Client: The target is the MpsC domain-containing protein of a Na+-translocating membrane potential-generating system from Acetobacterium, possibly just one domain of it: MFTSDEKKRLLKTIADLLKEYRGAGPKSHYIKYCEQEIHIVVSGTLSPVEKYLVQTFGQEYIDAVYKFYYLTVEQAIQKMDQVFDGKHQMKLLEWEPDFLNDRVVYRIKHK

My starting design is a 113-residue nanobody: EVQLVESGGGVVQPGGSLRLSCVASRIGYVLLLAAWYRQTPGNQRDWLATINIGGDAEYADSVKGRFTVSRDNAKNTVYLQMNSLRPEDTALYYCRDAILGYWGQGTLVTVSS

Modelled complex:
């Protein structure tokens, strides 16, 4: 379980990482804490150009964009875990994209 | 639009074993992060295991030690080995692309005497 201090640190770390990887913060983000998982909910990450390209080129383009972002997500999770010196052993279980609502949920296992 | 196809389900006695397979229908499609779920009637799908392209796996506590997820990248196939099966393991088992959110159609596992 995460302590109150750890929750504050994690929320700030996610904000810093989203700004680092995306060039700007998302419209919103928050974290749900569960016994063995956290769910990071992020909204407002697609640029107008990305939305247009997805709408124009269809599912294969969507799949390629999300596969590319997956590589950065693994790096981000490693950095988040390093904030706690590997204590929580955070691992990505999946992410749940919702393109129509410009929203993504990341499911992360923790110790 | 990728279709994931599960196979290997069937009827087995308590204590038995089954091996499920999951393959993507499209040539060249790679499951970078794959997950197994199961569902009983009237309930949400329960996460069981996740495996990445490098073979690193995580498990739900309810199946850890009895279930093993693995993959054969040459065959582009993800497996779920289920040992020491119990009647409560009876469910529809799904493969999921854990990055893109695609589900397979499911394969039924029935554990009964």
């Amino acid at each position: 379980m995460f302590t109150s201090d750890e929750k504050k640190r994690l929320l700030k770390t996610i904000a810093d990482l989203l700004k680092e990887y995306r060039g700007a913060g998302p419209k919103s983000h928050y974290i749900k804490y569960c016994e063995q998982e956290i769910h990071i909910v992020v909204s407002g990450t697609l640029s107008p150009v990305e939305k247009y390209l997805v709408q124009t080129f269809g599912q294969e383009y969507i799949d390629a964009v999300y596969k590319f972002y997956y590589l950065t997500v693994e790096q981000a999770i490693q950095k988040m875990d390093q904030v706690f010196d590997g204590k929580h052993q955070m691992k990505l279980l999946e992410w749940e994209p919702d393109f129509l609502n410009d929203r993504v949920v990341y499911r992360i296992k923790h110790k | 639009e990728v279709q994931l196809v599960e196979s290997g389900g069937g009827v087995v006695q308590p204590g038995g074993s089954l091996r499920l397979s999951c393959v993507a229908s499209r040539i060249g499609y790679v499951l970078l992060l794959a997950a197994w779920y199961r569902q009983t009637p009237g309930n949400q799908r329960d996460w069981l295991a996740t495996i990445n392209i490098g073979g690193d796996a995580e498990y739900a506590d309810s199946v850890k030690g009895r279930f093993t997820v693995s993959r054969d990248n040459a065959k582009n196939t993800v497996y779920l080995q289920m040992n020491s099966l119990r009647p409560e393991d009876t469910a529809l088992y799904y493969c999921r692309d854990a990055i893109l959110g695609y589900w397979g159609q499911g394969t039924l596992v029935t554990v009964s005497s």

How does it sit on the target?

Consultant: It has no reliably predicted pose. Every structure and binding verdict here is computed from a modelled interface, not measured. Numbering runs sequentially along each chain, without an antibody scheme.

Client: The first trial is A98E in CDR3, where the alanine has no established contacts. Would dropping it mean missing a better binder?

Consultant: No, drop it; predicted binding declines. There is still no dependable pose, so contacts cannot explain why.

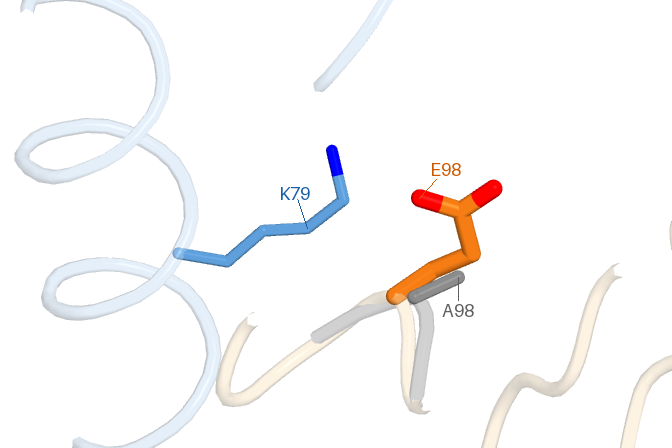
A98E near target Lys79, with the old binder laid onto the new pose, the old side chain gray, the new one orange and target residues blue. Each close-up shows one of several predicted models, with close polar atoms joined by dashes; the discussion ignores those that don't recur across predictions.

Client: L32F/L33G/T50F changes two CDR1 leucines and a CDR2 threonine, also without known partners. Does it tighten or loosen the modelled complex?

Consultant: It loosens it. The binder remains unsettled, and no single swap can be blamed.

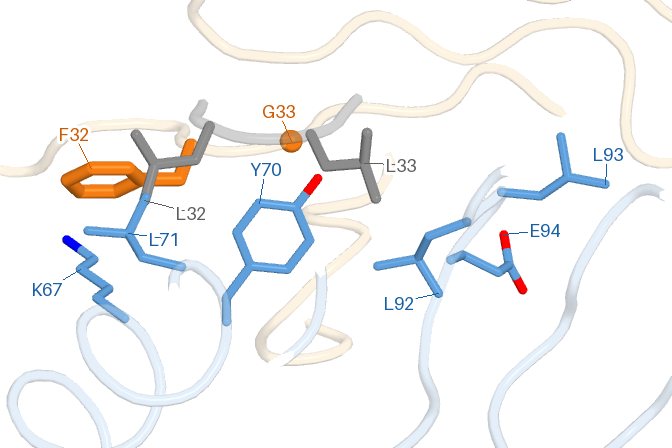
L32F and L33G with target Lys67, Tyr70, Leu71 and Leu92 to Glu94.

Client: L32Y/I99G pairs a CDR1 swap with one in CDR3, again with no contacts to go on. Should I expect binding to change?

Consultant: Yes, greatly for the better in the prediction, and this becomes the current lead. A defined pose appears. Binder Tyr32 rests against the target's helical Tyr66, Lys67 and Tyr70, its backbone hydrogen-bonding to Tyr70. Binder Gly99 grazes target Tyr66 and the strand from Trp95 to Pro97. Plausibly the ring covers the helix while glycine lets CDR3 approach the strand, though the swaps are not tested separately.

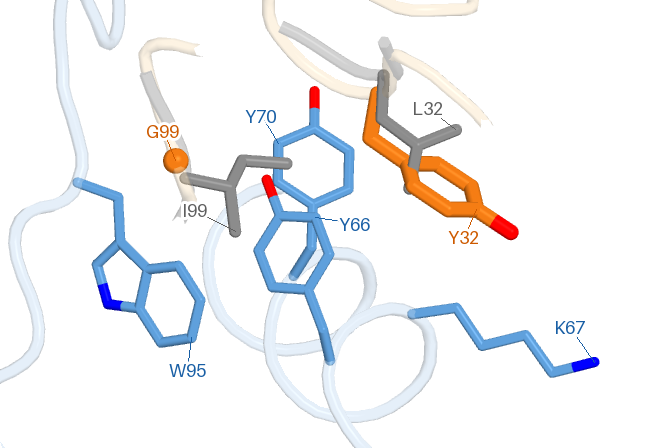
I99G and L32Y with target Tyr66, Lys67, Tyr70 and Trp95.

Client: D56W/G99P replaces that glycine and CDR2's Asp56, which brushes target Lys91. True or false: binding changes very little from the current lead.

Consultant: False; predicted binding deteriorates sharply, and the pose becomes uncertain. Proline may deny CDR3 a backbone shape it needs, although the bulky tryptophan could contribute.

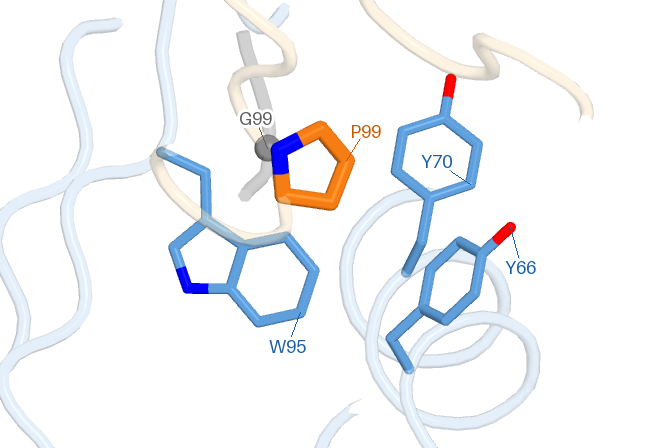
G99P with target Tyr66, Tyr70 and Trp95.

Client: A98L/G99L enlarges the same glycine and binder Ala98, which lies against target Glu94 and shares a backbone hydrogen bond with Trp95. Is the interaction likely to be reinforced?

Consultant: No, it is predicted to be badly undermined, with no clear pose. Two leucines probably cannot fit where the backbones come so close.

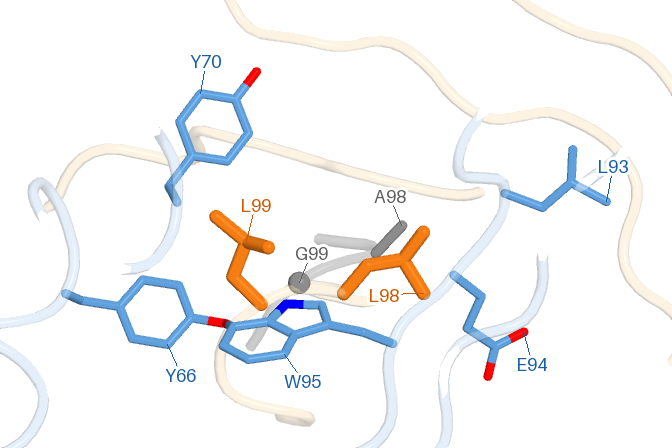
G99L and A98L with target Tyr66, Tyr70 and Leu93 to Trp95.

Client: I'm tempted to drop Y32L/A98S, which replaces the binder's tyrosine on the helix and alanine on the strand. Would I miss a better binder?

Consultant: No; computed binding declines. Binder Leu32 touches the same helix residues, and Ser98 hydrogen-bonds to target Glu94. Binder Tyr29 and Val30 gain contact with target Tyr66, but binder Glu58 stops packing against target Lys109. Leucine may cover the helix less well. Still, a pose survives with the original leucine back, hinting that the binder's Gly99 helps establish it.

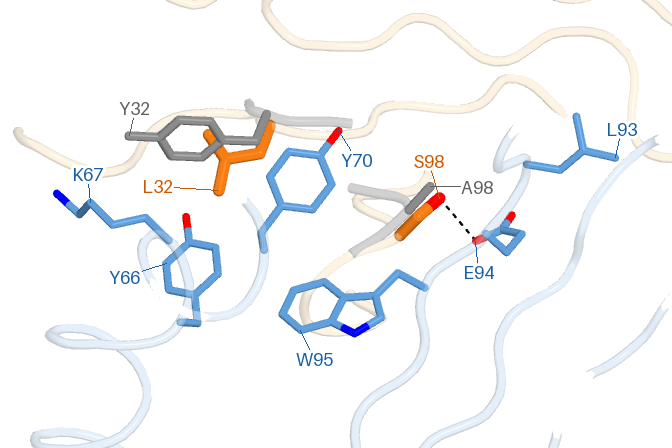
Y32L and A98S with target Tyr66, Lys67, Tyr70 and Leu93 to Trp95.

Client: T50K/A98I changes that alanine and binder Thr50, which touches target Leu93 and hydrogen-bonds to its backbone. Is the modelled complex tighter or looser?

Consultant: Much looser, without a trustworthy pose. Lysine is probably too long for threonine's short-range bond, and isoleucine may crowd the strand.

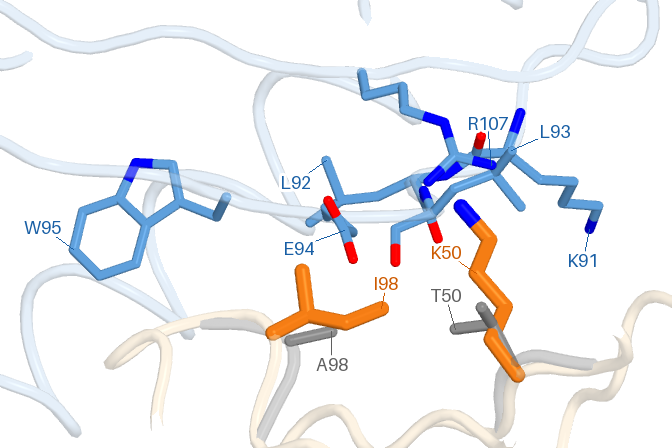
A98I and T50K, laid onto the earlier design's pose, with target Lys91 to Trp95 and Arg107.

Client: In R26S/Y59S, CDR1's Arg26 starts with a salt bridge to target Asp63, while CDR2's Tyr59 skims target Lys109. Should binding stay intact or change?

Consultant: It is predicted to stay about the same, so the current lead stands. Binder Ser26 has no lasting contact, and Ser59 still skims that lysine. The bridge seems to add little, perhaps because water competes for its charges.

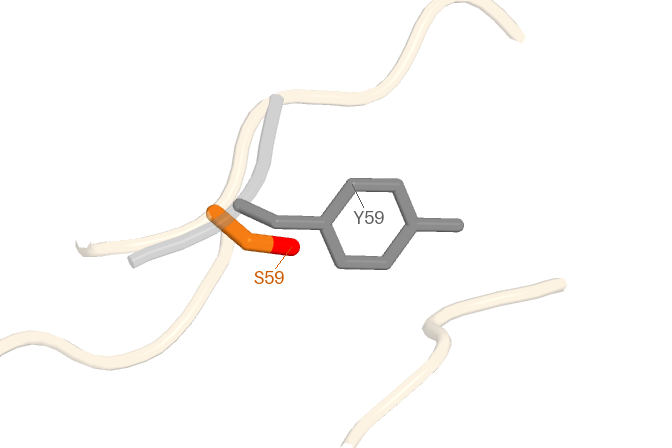
Y59S, with no target residue close enough to be drawn.

Client: I53T/A98T/G101K alters CDR2's Ile53, lightly touching target Tyr70, plus CDR3's Ala98 on the strand and Gly101, which has no steady partner. True or false: binding changes very little.

Consultant: False; predicted binding improves, and all three swaps enter the current lead. Binder Thr98 lies against target Glu94 and hydrogen-bonds to the Trp95 backbone, while binder Thr53 and Lys101 make no persistent contact. Binder Asp97 gains packing and a hydrogen bond with target Tyr66, and framework Tyr37 trades a bond to target Arg107 for packing on Glu94. A small polar threonine may suit the strand, but it cannot take sole credit.

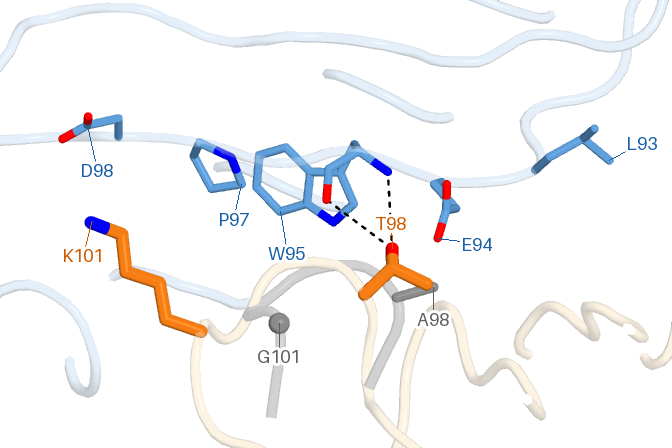
A98T and G101K with target Leu93, Glu94, Trp95, Pro97 and Asp98.

Client: Y32F/T50S/Y59D changes the binder's contacts with the target helix, Leu93 and, marginally, Lys109, respectively. Is that likely to reinforce the interaction?

Consultant: No, the prediction is that it undermines it. Binder Phe32 and Ser50 keep their predecessors' contacts, while Asp59 has none that lasts. Target Asp63 loses its bridge to binder Arg26 and gains a hydrogen bond from binder Tyr102. These modest changes do not clearly explain the decline.

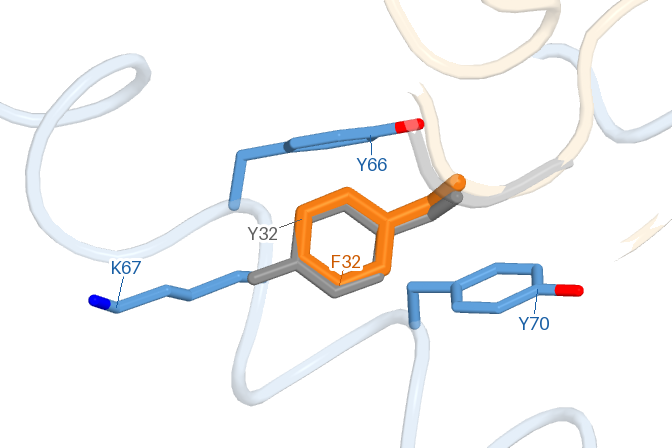
Y32F with target Tyr66, Lys67 and Tyr70.

Client: Binder Gly99 now uses its backbone to hydrogen-bond with target Tyr66 and the Trp95 backbone. Would skipping G99R cost me a better binder?

Consultant: No, skip it; predicted binding falls steeply and no reliable pose remains. This lone swap suggests that there is no room for a long side chain between helix and strand.

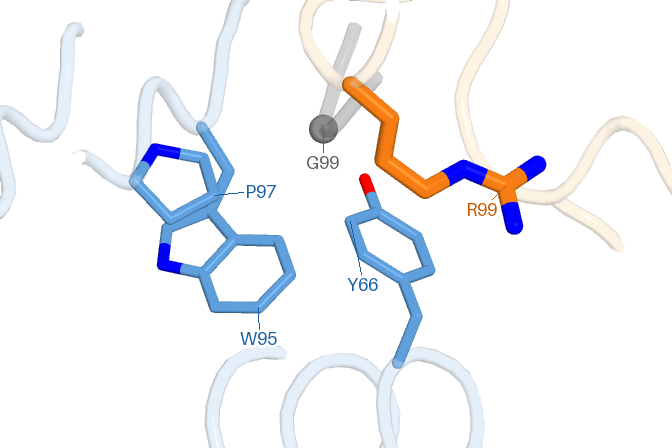
G99R with target Tyr66, Trp95 and Pro97.

Client: Y32E/E58Q replaces the binder's ring on the helix and CDR2's Glu58, which lies along target Lys91 and Leu93 and forms a salt bridge with Lys109. Does the complex tighten or loosen?

Consultant: It loosens greatly in the model and loses its defined pose. Glutamate is a poor substitute for aromatic packing, and neutral glutamine cannot form a salt bridge, so either could be responsible.

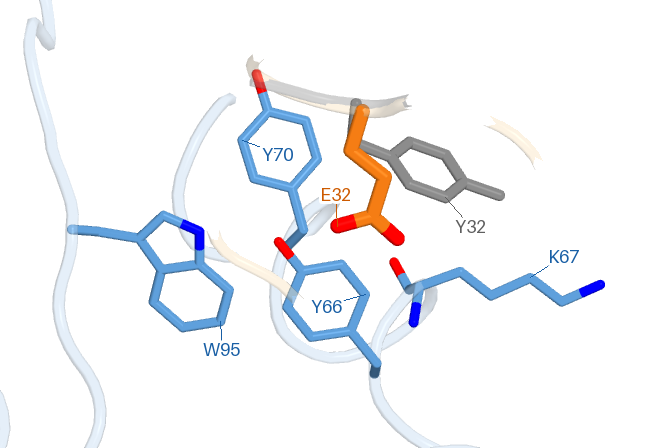
Y32E, laid onto the earlier design's pose, with target Tyr66, Lys67, Tyr70 and Trp95.

Client: CDR1's Tyr29 leans on target Tyr66. Should I expect Y29S to leave binding intact or change it?

Consultant: Change it, for the better according to the model, so it joins the current lead. Binder Ser29 makes no steady contact, but CDR3's Tyr102 now packs against target Asp63 and hydrogen-bonds to it. Removing the ring may ease crowding and let the loops settle along the helix.

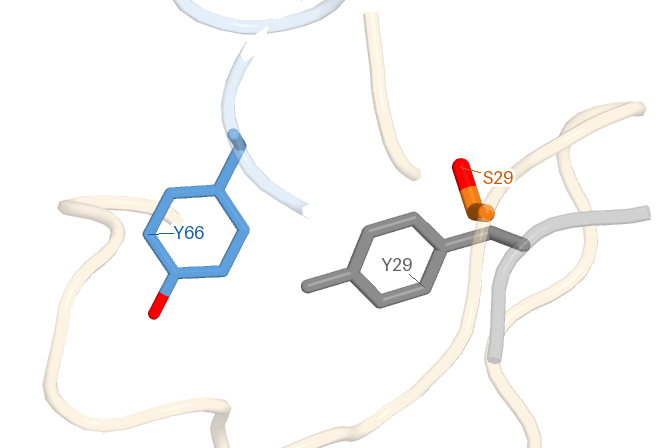
Y29S with target Tyr66.

Client: Binder Leu33 nestles among target Tyr70, Leu92 and Glu94, and binder Asp97 hydrogen-bonds to target Tyr66. True or false: L33T/D97R changes binding very little.

Consultant: False; computed binding deteriorates severely, leaving no convincing pose. Threonine may underfill the space between helix and strand, while arginine adds bulk and reverses the charge. Their effects cannot be separated.

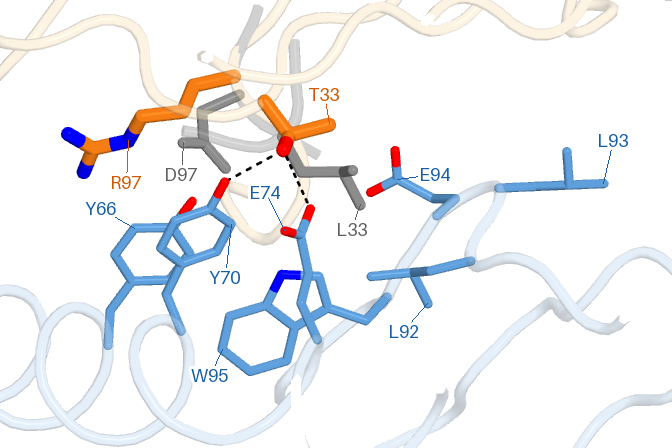
L33T and D97R with target Tyr66, Tyr70, Glu74 and Leu92 to Trp95.

Client: Binder Asp56 just reaches target Lys91, and binder Tyr102 meets target Gln59 and Asp63. Is D56Y/Y102N likely to reinforce the interaction?

Consultant: No, it is expected to weaken it greatly. Neither new residue holds a contact, and binder Arg96 loses its salt bridge to target Glu94. Losing tyrosine's reach to the helix is a plausible cause, though D56Y may share the blame.

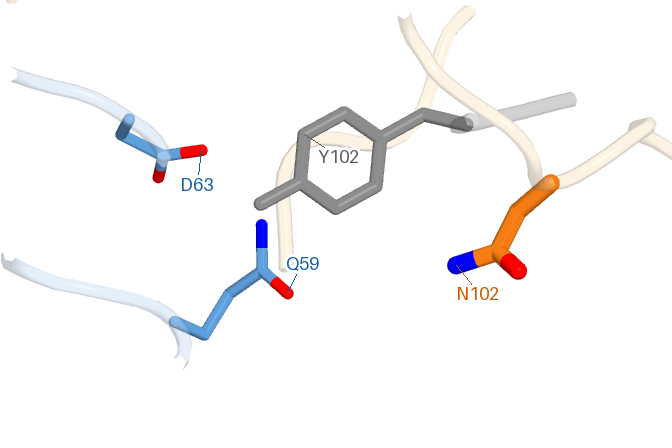
Y102N with target Gln59 and Asp63.

Client: E58N/D97E/G99K changes the binder's bridge to target Lys109 and its hydrogen bonds to target Tyr66 and Trp95. Would leaving it out mean missing a better binder?

Consultant: No; predicted binding drops a long way, and the pose is unresolved. Lysine probably crowds the glycine's site, and the lost charge or longer acid could add to the damage.

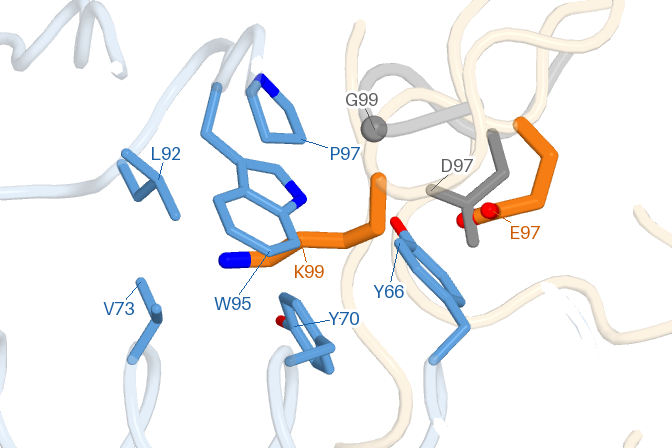
G99K and D97E, laid onto the earlier design's pose, with target Tyr66, Tyr70, Val73, Leu92, Trp95 and Pro97.

Client: E58P/T98I replaces that bridging glutamate and the binder threonine bonded to target Trp95. Does it tighten or loosen the modelled complex?

Consultant: It loosens it greatly, and the binder shifts. Its Pro58 now meets target Tyr52 and Phe57, and its Ile98 meets target Tyr61. Binder Tyr32 leaves target Tyr66, while binder Leu33 and Trp47 leave target Glu94. Removing two polar anchors may release the binder from the strands.

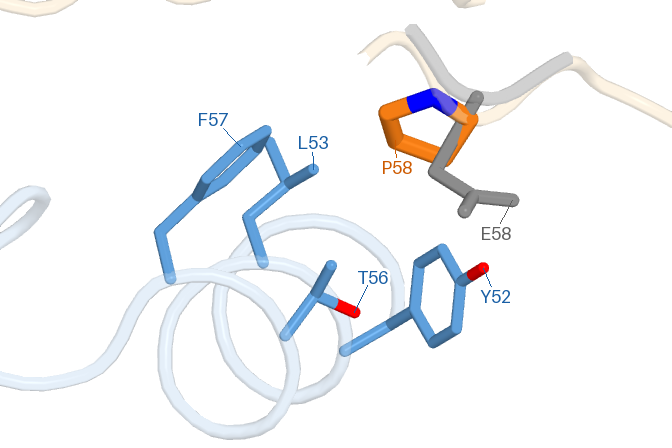
E58P, with the old binder laid onto the new pose, near target Tyr52, Leu53, Thr56 and Phe57.

Client: Which design comes out best overall?

Consultant: The one carrying Y29S/L32Y/I53T/A98T/I99G/G101K, which has a confidently modelled interface and is predicted to bind far better than the start: EVQLVESGGGVVQPGGSLRLSCVASRIGSVLYLAAWYRQTPGNQRDWLATINTGGDAEYADSVKGRFTVSRDNAKNTVYLQMNSLRPEDTALYYCRDTGLKYWGQGTLVTVSS

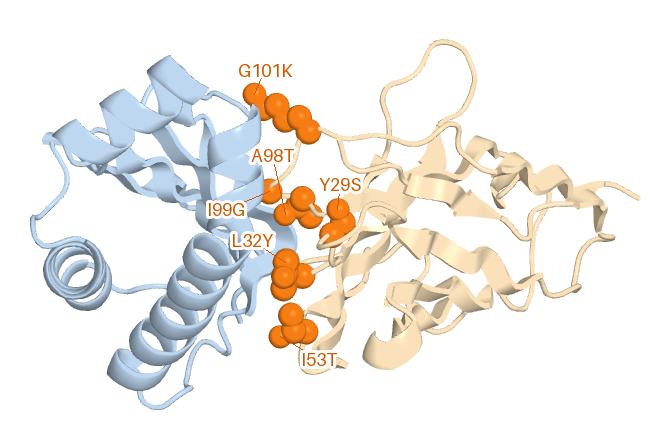
The whole final complex, with the target pale blue, the binder pale orange and side chains that differ from the start as orange spheres.

Client: So what does this target want from a binder?

Consultant: The predictions favor gripping its helix and neighbouring strands together. On the helix, they favor binder Tyr32 across target Tyr66, Lys67 and Tyr70, a short acid at binder position 97 bonding to target Tyr66, and binder Tyr102 reaching target Gln59 and Asp63. The binder's hydrophobic Leu33 spans helix and strand, and its Thr53 ends up bonded to target Glu74.

Along the strands, they favor small residues that hydrogen-bond to the target backbone: binder Thr50 at target Leu93, and binder Thr98 and Gly99 at target Trp95. Framework Tyr37 and Trp47 cover target Glu94. Opposite charges pair binder Glu58 with target Lys109, and binder Arg96 with target Glu94 and Glu96.

Above all, the predictions argue against replacing binder Gly99, since every variant that does so fares far worse. They also disfavor bulky residues at binder position 98, losing the charge at 58 and giving up tyrosine at 32 or 102, though that evidence comes from combined swaps. Not every contact needs keeping: the binder's Arg26 bridge appears dispensable, and a small serine at 29 is favored over a tyrosine that touches the target.